# Nanobody substitutions against a Lokiarchaeota HTH asnC-type protein

Target, an HTH asnC-type domain-containing protein from Candidatus Lokiarchaeota (possibly a single domain of it): MSTITKLDDIDKAIINMLQKDPSITHSQIAKKLDRSQPAIGARIKKLNENGILATQIGVDFSNPDVNSVLNLVKVELTTSNPEDVFALSKVCPYIINALKTSGEYNVLMFMACSSLKRLDTILDRHFRNKEYVRKIQMDLITSYAHPFILPVDFMSENFENPDDPCKITTCPYCETLLSKEKDKK

Starting nanobody: QVQLQESGGGVVGPGGSLRLACAFSGRISNIISVAWFRQTPGEERDFVAAIFWTGGLASYGDFVEGRFTITRDNAKNTVNLQMNFLKPEDTADYYCAALVEPSYKDFILYWGQGTQVTVSS

The predicted pose of the binder on its target:
């Protein structure tokens, strides 16, 4: 028995309906499953509380009107411990998510910025020529089979300095944060 | 909310050593990283060193040139800056700062009050 999974067939049906139509009402679900609206509501509440059902508003990168360059960045850390890269992904708005993987590269990241040049600057700061990174590969994502929805922090990118995409108050590892006139307006 | 208190500043001769400490209290489980900055009167703050709280990855400003070491002590809830081979140019007010994330992507940077380091010639 799985110690963490408690989904029954009704729970699975609810999740599937919400995936197909995120605006579907509890009343509509109840009608389709021949259940009472309060019973459906209780199930959805429980699914949210245990963290199985989750929602995140994001940007669909498959839409050609999105003005943000998405990349898959693969890194081999010299240790198998990704904790500091995960911590960096929390503060760096250009690292949308970071995953530990079992392959030759042991960390994968989805990264986006307004331009490849600015993204390359971010890679230089955090990953290139660092003793904790053995190798790095950046793959530009050029097309999508399905909508690819990720959260993006549009408010954090620093457009006042073309050479420094980071805001001074959110990234303590940027060498230009506090002592350089380059990020001055 | 996180409270920071620096200590360990003082007067030392050239080539001497000091160990600064930044003590944390409050909601320390929310700390992402801790950094040291320094400032001389009339100038902008200079980055000295930073350390990620979870894995201990550290970085240093160029002027450090291997002379300083930043470490954390999870048992004492402190971050320490070991400063060796001190030069008169290292004279400054030293501040610790903690970056915390109290809720998803809502970052706060807390500053300590500072501790004076004087390297007398």
């Amino acid at each position: 028995m799985s110690t963490i999974t408690k989904l029954d067939d009704i729970d699975k049906a609810i999740i599937n309906m919400l995936q197909k139509d995120p605006s579907i009402t509890h009343s509509q679900i109840a009608k389709k499953l021949d259940r009472s609206q309060p019973a459906i509501g209780a199930r959805i509440k429980k699914l949210n509380e245990n963290g199985i059902l989750a929602t995140q508003i994001g940007v669909d990168f498959s839409n050609p009107d999105v003005n943000s360059v998405l990349n898959l960045v693969k890194v081999e850390l010299t240790t198998s411990n990704p904790e500091d890269v995960f911590a960096l992904s929390k503060v760096c708005p250009y690292i949308i998510n970071a995953l530990k993987t079992s392959g030759e590269y042991n960390v994968l990241m989805f990264m986006a910025c307004s331009s490849l040049k600015r993204l390359d600057t971010i890679l230089d700061r955090h990953f290139r020529n660092k003793e904790y990174v053995r190798k790095i590969q950046m793959d530009l994502i050029t097309s999508y089979a399905h909508p690819f929805i990720l959260p993006v922090d549009f408010m954090s990118e620093n457009f006042e300095n073309p050479d420094d995409p980071c805001k001074i108050t959110t990234c303590p590892y940027c060498e230009t944060l506090l002592s350089k006139e380059k990020d001055k307006k | 909310q996180v409270q920071l208190q620096e200590s360990g500043g003082g007067v030392v001769g050239p080539g001497g050593s000091l160990r600064l400490a930044c003590a944390f209290s409050g909601r320390i489980s929310n700390i992402i990283s801790v950094a040291w900055f320094r400032q001389t009167p009339g100038e902008e703050r200079d980055f000295v060193a930073a350390i990620f709280w979870t894995g201990g990855l550290a970085s240093y400003g160029d002027f450090v040139e291997g002379r300083f070491t930043i470490t954390r002590d999870n048992a004492k809830n402190t971050v320490n800056l070991q400063m060796n081979f001190l030069k008169p140019e290292d004279t400054a007010d030293y501040y610790c700062a903690a970056l915390v994330e109290p809720s998803y992507k809502d970052f706060i940077l807390y500053w300590g009050q500072g501790t004076q380091v004087t390297v007398s010639s």

The site centred on a target helix bearing Asp84, Ala87, Leu88, Lys90 and Val91. The binder's CDR2 covered the Asp84 end and reached target Tyr132 and Tyr173. CDR1 and CDR3 met the Val91 end, while framework Phe37 rested against target Leu178. Numbering is sequential along each chain, not by an antibody scheme.

All structures and binding outcomes were computed, and none was tested experimentally. Each trial was compared with the reference, the best design up to that point, initially the starting nanobody.

## Trial 1: Ser33Gly + Phe107Thr

With Ser33Gly + Phe107Thr in place, the binder was predicted to fall far short of the reference. In the binder, CDR1 Ser33 had only grazed target Pro172, whereas CDR3 Phe107 had lain against target Lys90 and Val91. The variant had no reliable pose. Losing the ring's nonpolar surface was a plausible cause, though glycine may also have loosened CDR1.

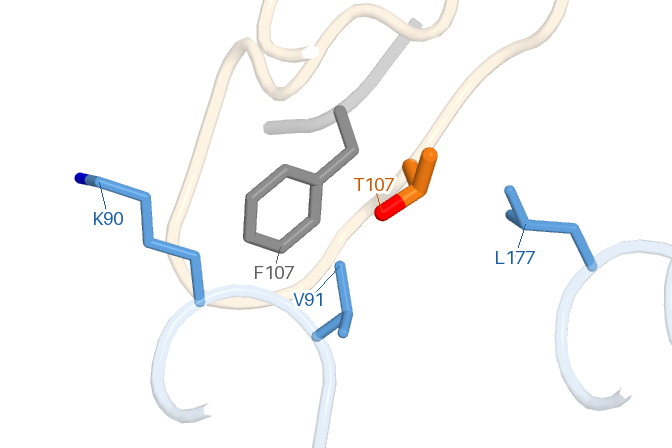
Phe107Thr near target Lys90, Val91 and Leu177, with the old side chain gray, the new one orange and target residues blue. The close-ups each come from a single predicted structure, whose polar contacts are dashed; the text goes by what most predictions agree on, which may be fewer bonds.

## Trial 2: Ala35Gln + Leu99Arg

Ala35Gln + Leu99Arg weakened predicted binding. The binder's CDR1 Ala35 had skimmed target Pro172, and CDR3 Leu99 had made a hydrophobic contact with target Val91. No dependable complex emerged. Both replacements were longer and more polar, so either might have suited these nonpolar neighbours poorly.

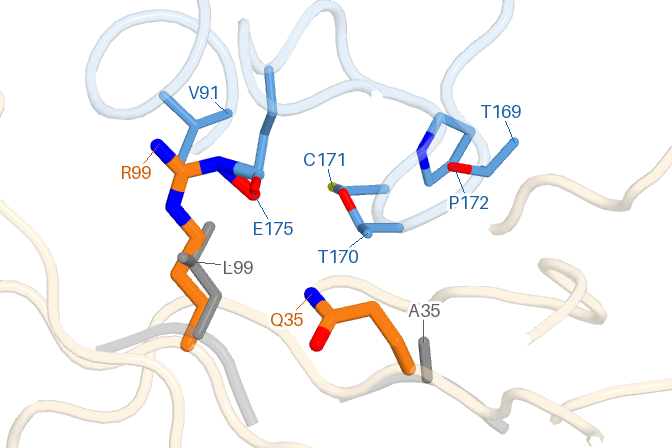
Ala35Gln and Leu99Arg near target Val91, Thr170, Pro172 and Glu175.

## Trial 3: Ala35Trp + Lys105Asn

The Ala35Trp + Lys105Asn variant looked like a worse binder than the reference in the model, and its placement was uncertain. Tryptophan may have been too bulky beside target Pro172. In CDR3, Lys105 had hydrogen-bonded to the backbone of target Ser89, which the shorter asparagine might not have reached.

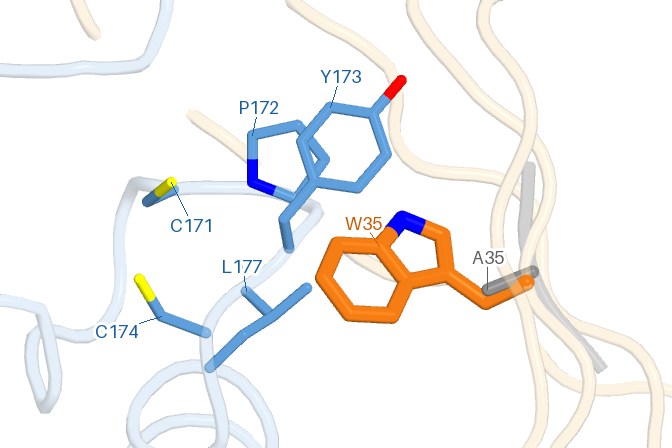
Ala35Trp near target Pro172, Tyr173, Cys174 and Leu177.

## Trial 4: Phe52Ile + Thr54His

Predicted affinity after Phe52Ile + Thr54His was reduced. The binder's CDR2 Phe52 had nestled among target Asp84, Ala87, Leu88 and Tyr173, with Thr54 brushing target Glu83, Asp84 and Ala87. The variant could not be placed with confidence. Isoleucine, branched close to the backbone, may have fitted badly, or histidine may have crowded the helix.

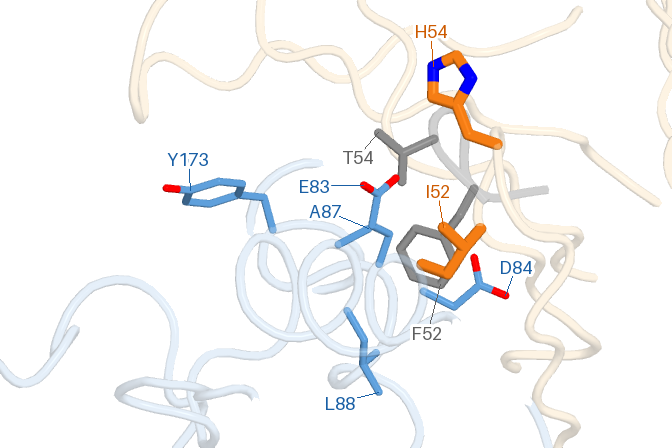
Phe52Ile and Thr54His near target Glu83, Asp84, Ala87, Leu88 and Tyr173.

## Trial 5: Phe52Asn + Gly55Ala

With Phe52Asn + Gly55Ala in place, the binder was expected to underperform the reference by a wide margin. No clear binding mode was found. Asparagine offered little hydrophobic cover for target Ala87 and Leu88, and alanine added a methyl group where the binder's CDR2 backbone had hydrogen-bonded to target Asp84. Either could have contributed.

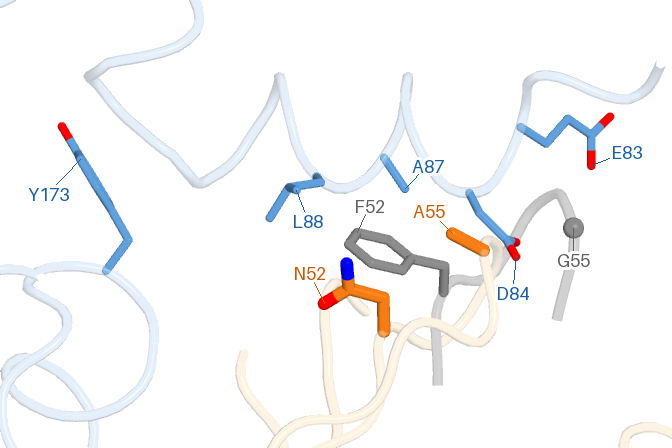
Phe52Asn and Gly55Ala near target Asp84, Ala87, Leu88 and Tyr173.

## Trial 6: Ser33Ile + Glu101Gln

Ser33Ile + Glu101Gln left predicted binding essentially unchanged. In a shifted pose, the binder's Ile33 gained hydrophobic contact with target Val91. Neutral Gln101 in CDR3 gave up the glutamate's salt bridge to target Lys90, keeping only a glancing contact, and binder Phe107 also left that lysine. Gains and losses may have cancelled. The starting design remained the reference.

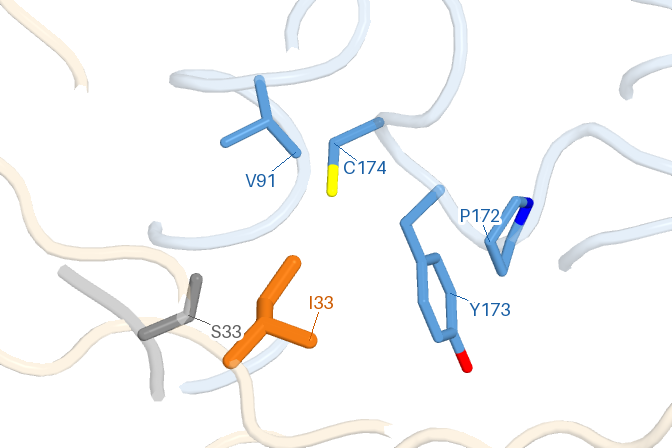
Ser33Ile near target Val91, Pro172, Tyr173 and Cys174.

## Trial 7: Gly55Ser

The Gly55Ser variant was modelled as a worse binder than the reference, without a trustworthy pose. Even this small side chain was costly on its own. The CDR2 turn beside target Asp84 probably needed either glycine's compactness or the backbone angles that glycine adopts most easily.

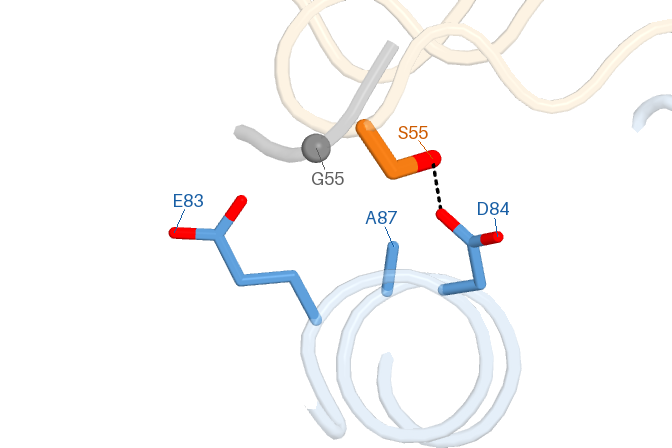
Gly55Ser near target Glu83, Asp84 and Ala87.

## Trial 8: Gly55His + Ser59Trp

Computed affinity after Gly55His + Ser59Trp was reduced, and the binding geometry was unresolved. The binder's CDR2 Ser59 had contacted target Tyr173. Since serine alone had been unfavorable at position 55, histidine beside target Asp84 could have accounted for the loss, leaving tryptophan's effect unknown.

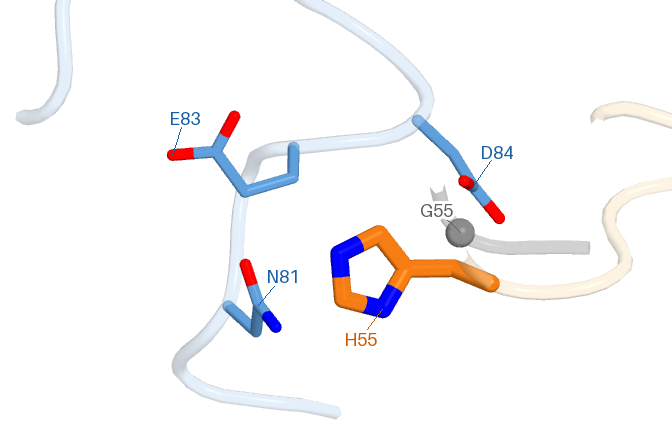
Gly55His near target Asn81, Glu83 and Asp84.

## Trial 9: Gly55Lys + Leu99Tyr

With Gly55Lys + Leu99Tyr in place, the binder was predicted to lag far behind the reference. It had no convincing pose. Lysine might have complemented acidic target Glu83 and Asp84, but it displaced the apparently sensitive glycine. Tyrosine also put a larger ring with a polar tip where leucine had met target Val91.

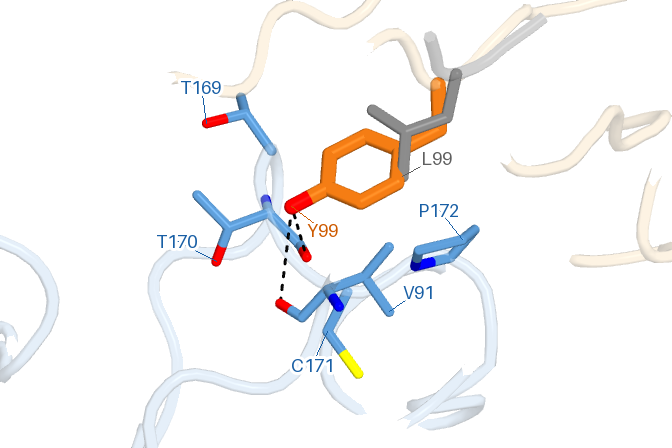
Leu99Tyr near target Val91, Thr170, Cys171 and Pro172.

## Trial 10: Phe52Lys

Phe52Lys greatly weakened predicted binding and left the docking uncertain. This trial isolated binder position 52. Although target Asp84 was close, a positive charge did not make up for the lost ring, suggesting that hydrophobic cover for target Ala87 and Leu88 mattered more.

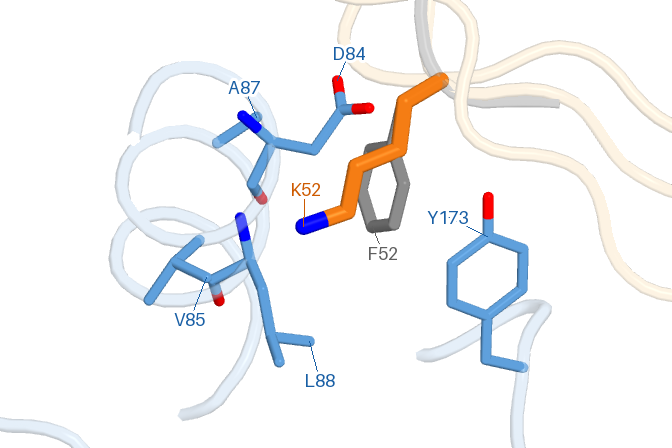
Phe52Lys, overlaid on the reference pose, near target Asp84, Ala87, Leu88 and Tyr173.

## Trial 11: Phe52Leu + Thr54Val

The Phe52Leu + Thr54Val variant looked neither better nor worse than the reference in predicted binding. The binder's Leu52 kept target Ala87 and Leu88 but traded Asp84 and Tyr173 for Pro172, while Val54 settled against target Glu83. As the pose moved, the binder's Glu101 salt bridge and Phe107 contact with target Lys90 were lost. An aromatic ring at 52 thus seemed dispensable, at least alongside Val54. Neither substitution was kept.

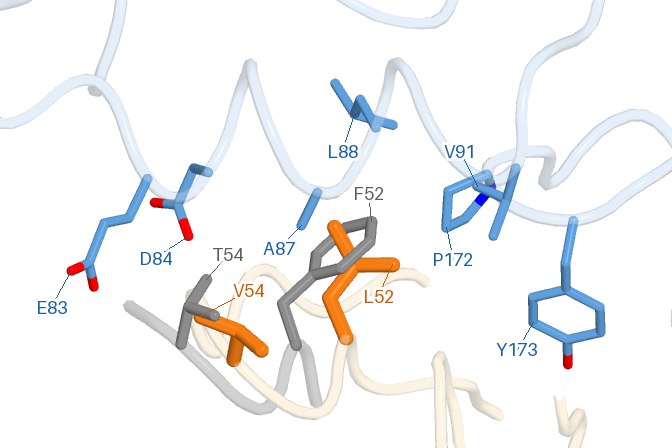
Phe52Leu and Thr54Val near target Glu83, Ala87, Leu88 and Pro172.

## Trial 12: Gly56Lys

Predicted affinity after Gly56Lys was about unchanged. The binder's Lys56 retained the backbone hydrogen bond to target Asp84 but formed no salt bridge. In the adjusted pose, binder Leu57 gained side-chain contact with target Tyr173, and Gly55 lost its bond to Asp84. Position 56 appeared to work through its backbone and to have room for a side chain. The reference stood.

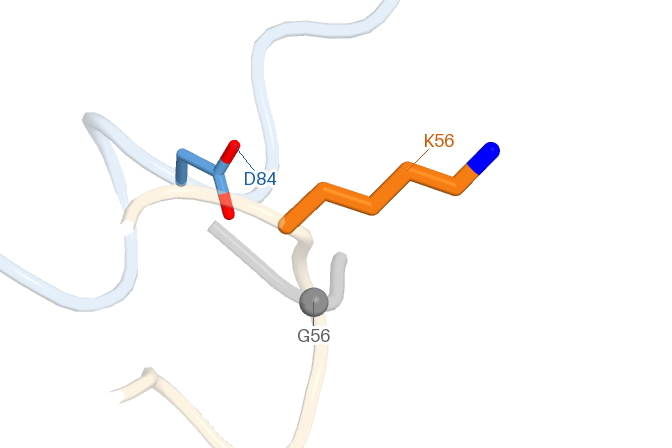
Gly56Lys beside target Asp84.

## Trial 13: Phe52His + Leu57Ala

With Phe52His + Leu57Ala in place, the binder was computed to do far worse than the reference, with no credible pose. The binder's CDR2 Leu57 had leaned on target Asp84 and Tyr132, its backbone bonding to Asp84 and Tyr173. Alanine removed most of that side chain, while histidine brought a more polar ring to target Ala87 and Leu88. Both plausibly eroded the packing.

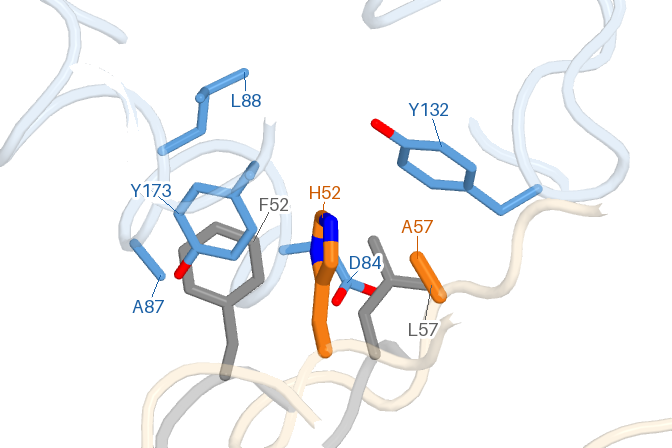
Phe52His and Leu57Ala near target Asp84, Ala87, Leu88, Tyr132 and Tyr173.

## Trial 14: Leu57Gln

Leu57Gln made no appreciable difference to predicted binding. Despite a pose shift, the binder's Gln57 still lay against target Asp84 and Tyr132 and kept the backbone bond to Asp84, though the bond to target Tyr173 disappeared. Side-chain reach may have counted for more than hydrophobicity here. Leucine was retained.

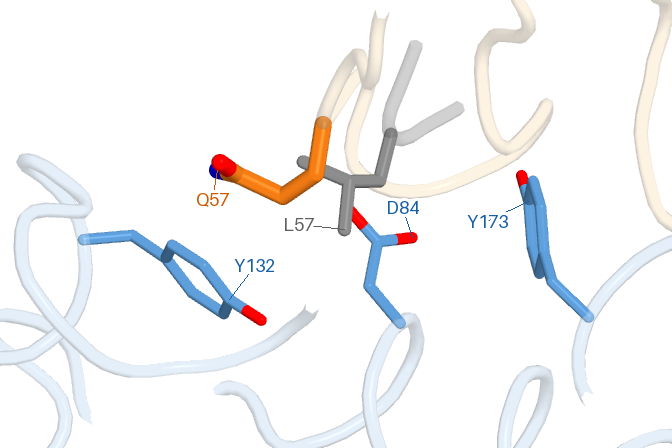
Leu57Gln near target Asp84, Tyr132 and Tyr173.

## Trial 15: Ser59Phe

The Ser59Phe variant looked like a better binder than the reference in the model. Serine had contacted target Tyr173, whereas the binder's new ring met target Tyr132, probably burying more nonpolar surface. The pose also moved, bringing binder Arg45 and Trp111 against target Leu178 and drawing Leu99 back from target Val91, so the gain may not have been purely local. This variant became the reference.

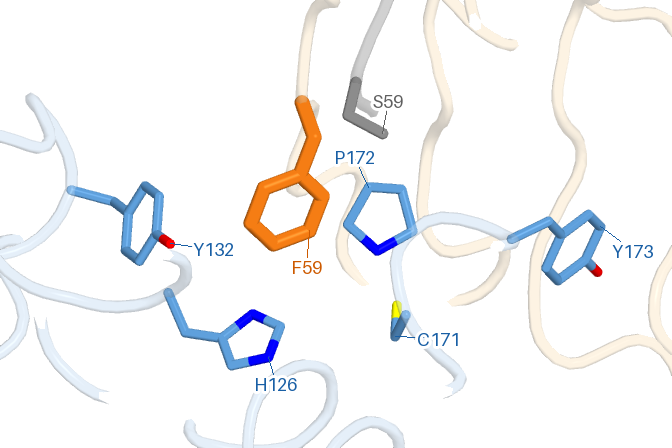
Ser59Phe near target His126, Tyr132, Pro172 and Tyr173.

## Trial 16: Leu99Glu

Expected affinity after Leu99Glu was sharply reduced, and no reliable complex was obtained. The binder's Leu99 now only brushed target Val91 and Thr170, so lost contacts hardly explained the drop. A carboxylate may have been costly to bury there, or may have disturbed CDR3. The earlier arginine and tyrosine variants were also consistent with a dislike of polar groups.

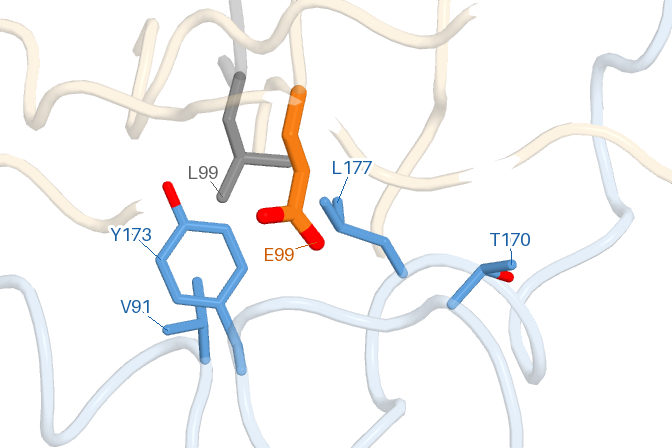
Leu99Glu near target Val91, Thr170, Tyr173 and Leu177.

## Trial 17: Thr54Asn + Lys105Arg

With Thr54Asn + Lys105Arg in place, the binder was predicted to outbind the reference by a large margin. The binder's Asn54 lay against target Glu83, as threonine had in the reference. Lys105 had simply rested on target Lys90, but Arg105 hydrogen-bonded to that residue's backbone and reached the target's loop residues Pro93 and Asp153. Arginine's broad, flat guanidinium group suits such combined bonding and packing.

The pose shifted too. Binder Ile32 gained target Ala87 and Lys90, and binder Tyr104 gained target Pro151. Binder Arg45 and Trp111 left target Leu178, and Gly55 lost its bond to target Asp84. The contacts pointed toward arginine, but neither substitution was tested alone. Both entered the new reference.

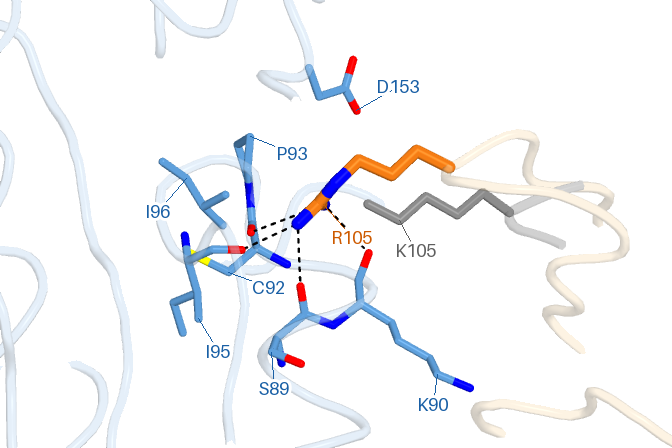
Lys105Arg near target Ser89, Lys90, Pro93 and Asp153.

## Trial 18: Arg105Thr + Phe107Tyr

Arg105Thr + Phe107Tyr severely weakened predicted binding, leaving no well-defined pose. Threonine was probably too short to reproduce arginine's contacts with target Lys90, Pro93 and Asp153. Tyrosine added a hydroxyl to the binder ring beside target Lys90, and its share of the loss could not be separated.

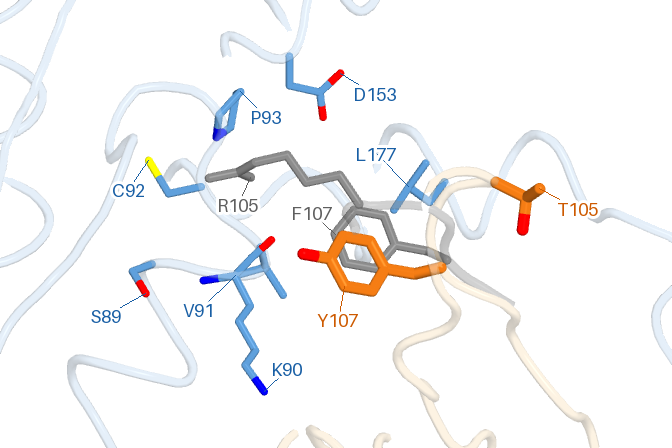
Arg105Thr and Phe107Tyr, overlaid on the reference pose, near target Lys90, Val91, Pro93 and Asp153.

## The final design

The best design came from trial 17 and carried Thr54Asn + Ser59Phe + Lys105Arg. It was predicted to bind far better than the starting nanobody, although confidence in its interface was only moderate.

Final nanobody: QVQLQESGGGVVGPGGSLRLACAFSGRISNIISVAWFRQTPGEERDFVAAIFWNGGLAFYGDFVEGRFTITRDNAKNTVNLQMNFLKPEDTADYYCAALVEPSYRDFILYWGQGTQVTVSS

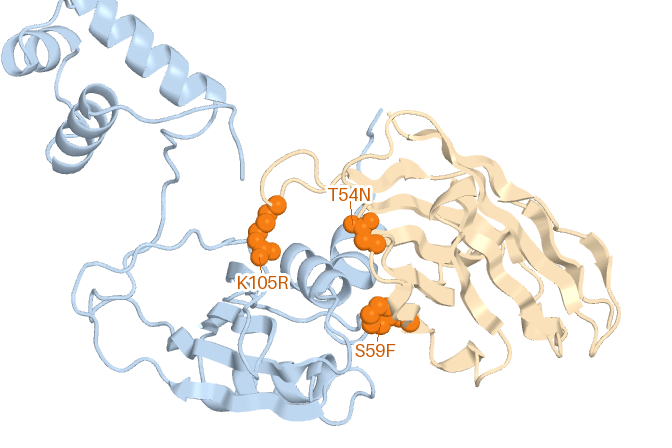
The whole final complex, with the target pale blue, the binder pale orange and side chains that differ from the start as orange spheres.

## What this target wants from a binder

The predictions favored hydrophobic cover along the target helix: binder Phe52 over Ala87 and Leu88, Ile32 across Ala87, Lys90 and Val91, and Phe107 against Lys90. Framework Phe37 met target Leu178. Leucine was tolerated at binder position 52 alongside Val54.

Around target Asp84, they favored backbone hydrogen bonds from binder positions 56 and 57, with leucine or glutamine at 57 reaching target Tyr132. Glycine at 55 seemed to matter for shape, since its own hydrogen bond was dispensable. Phenylalanine at 59 helped, although it was not among the final pose's main contacts.

At the helix's other end, the models favored a long hydrogen-bond donor at binder position 105. Arginine, introduced with Asn54, linked the target's Lys90 backbone with Pro93 and Asp153, while binder Tyr104 met target Pro151.

The predictions argued most directly against lysine at binder position 52, replacing Gly55, and glutamate at 99. Paired substitutions suggested, less firmly, avoiding other polar residues at 52 or 99, bulk at 35, short side chains at 57 or 105, and replacement of Phe107.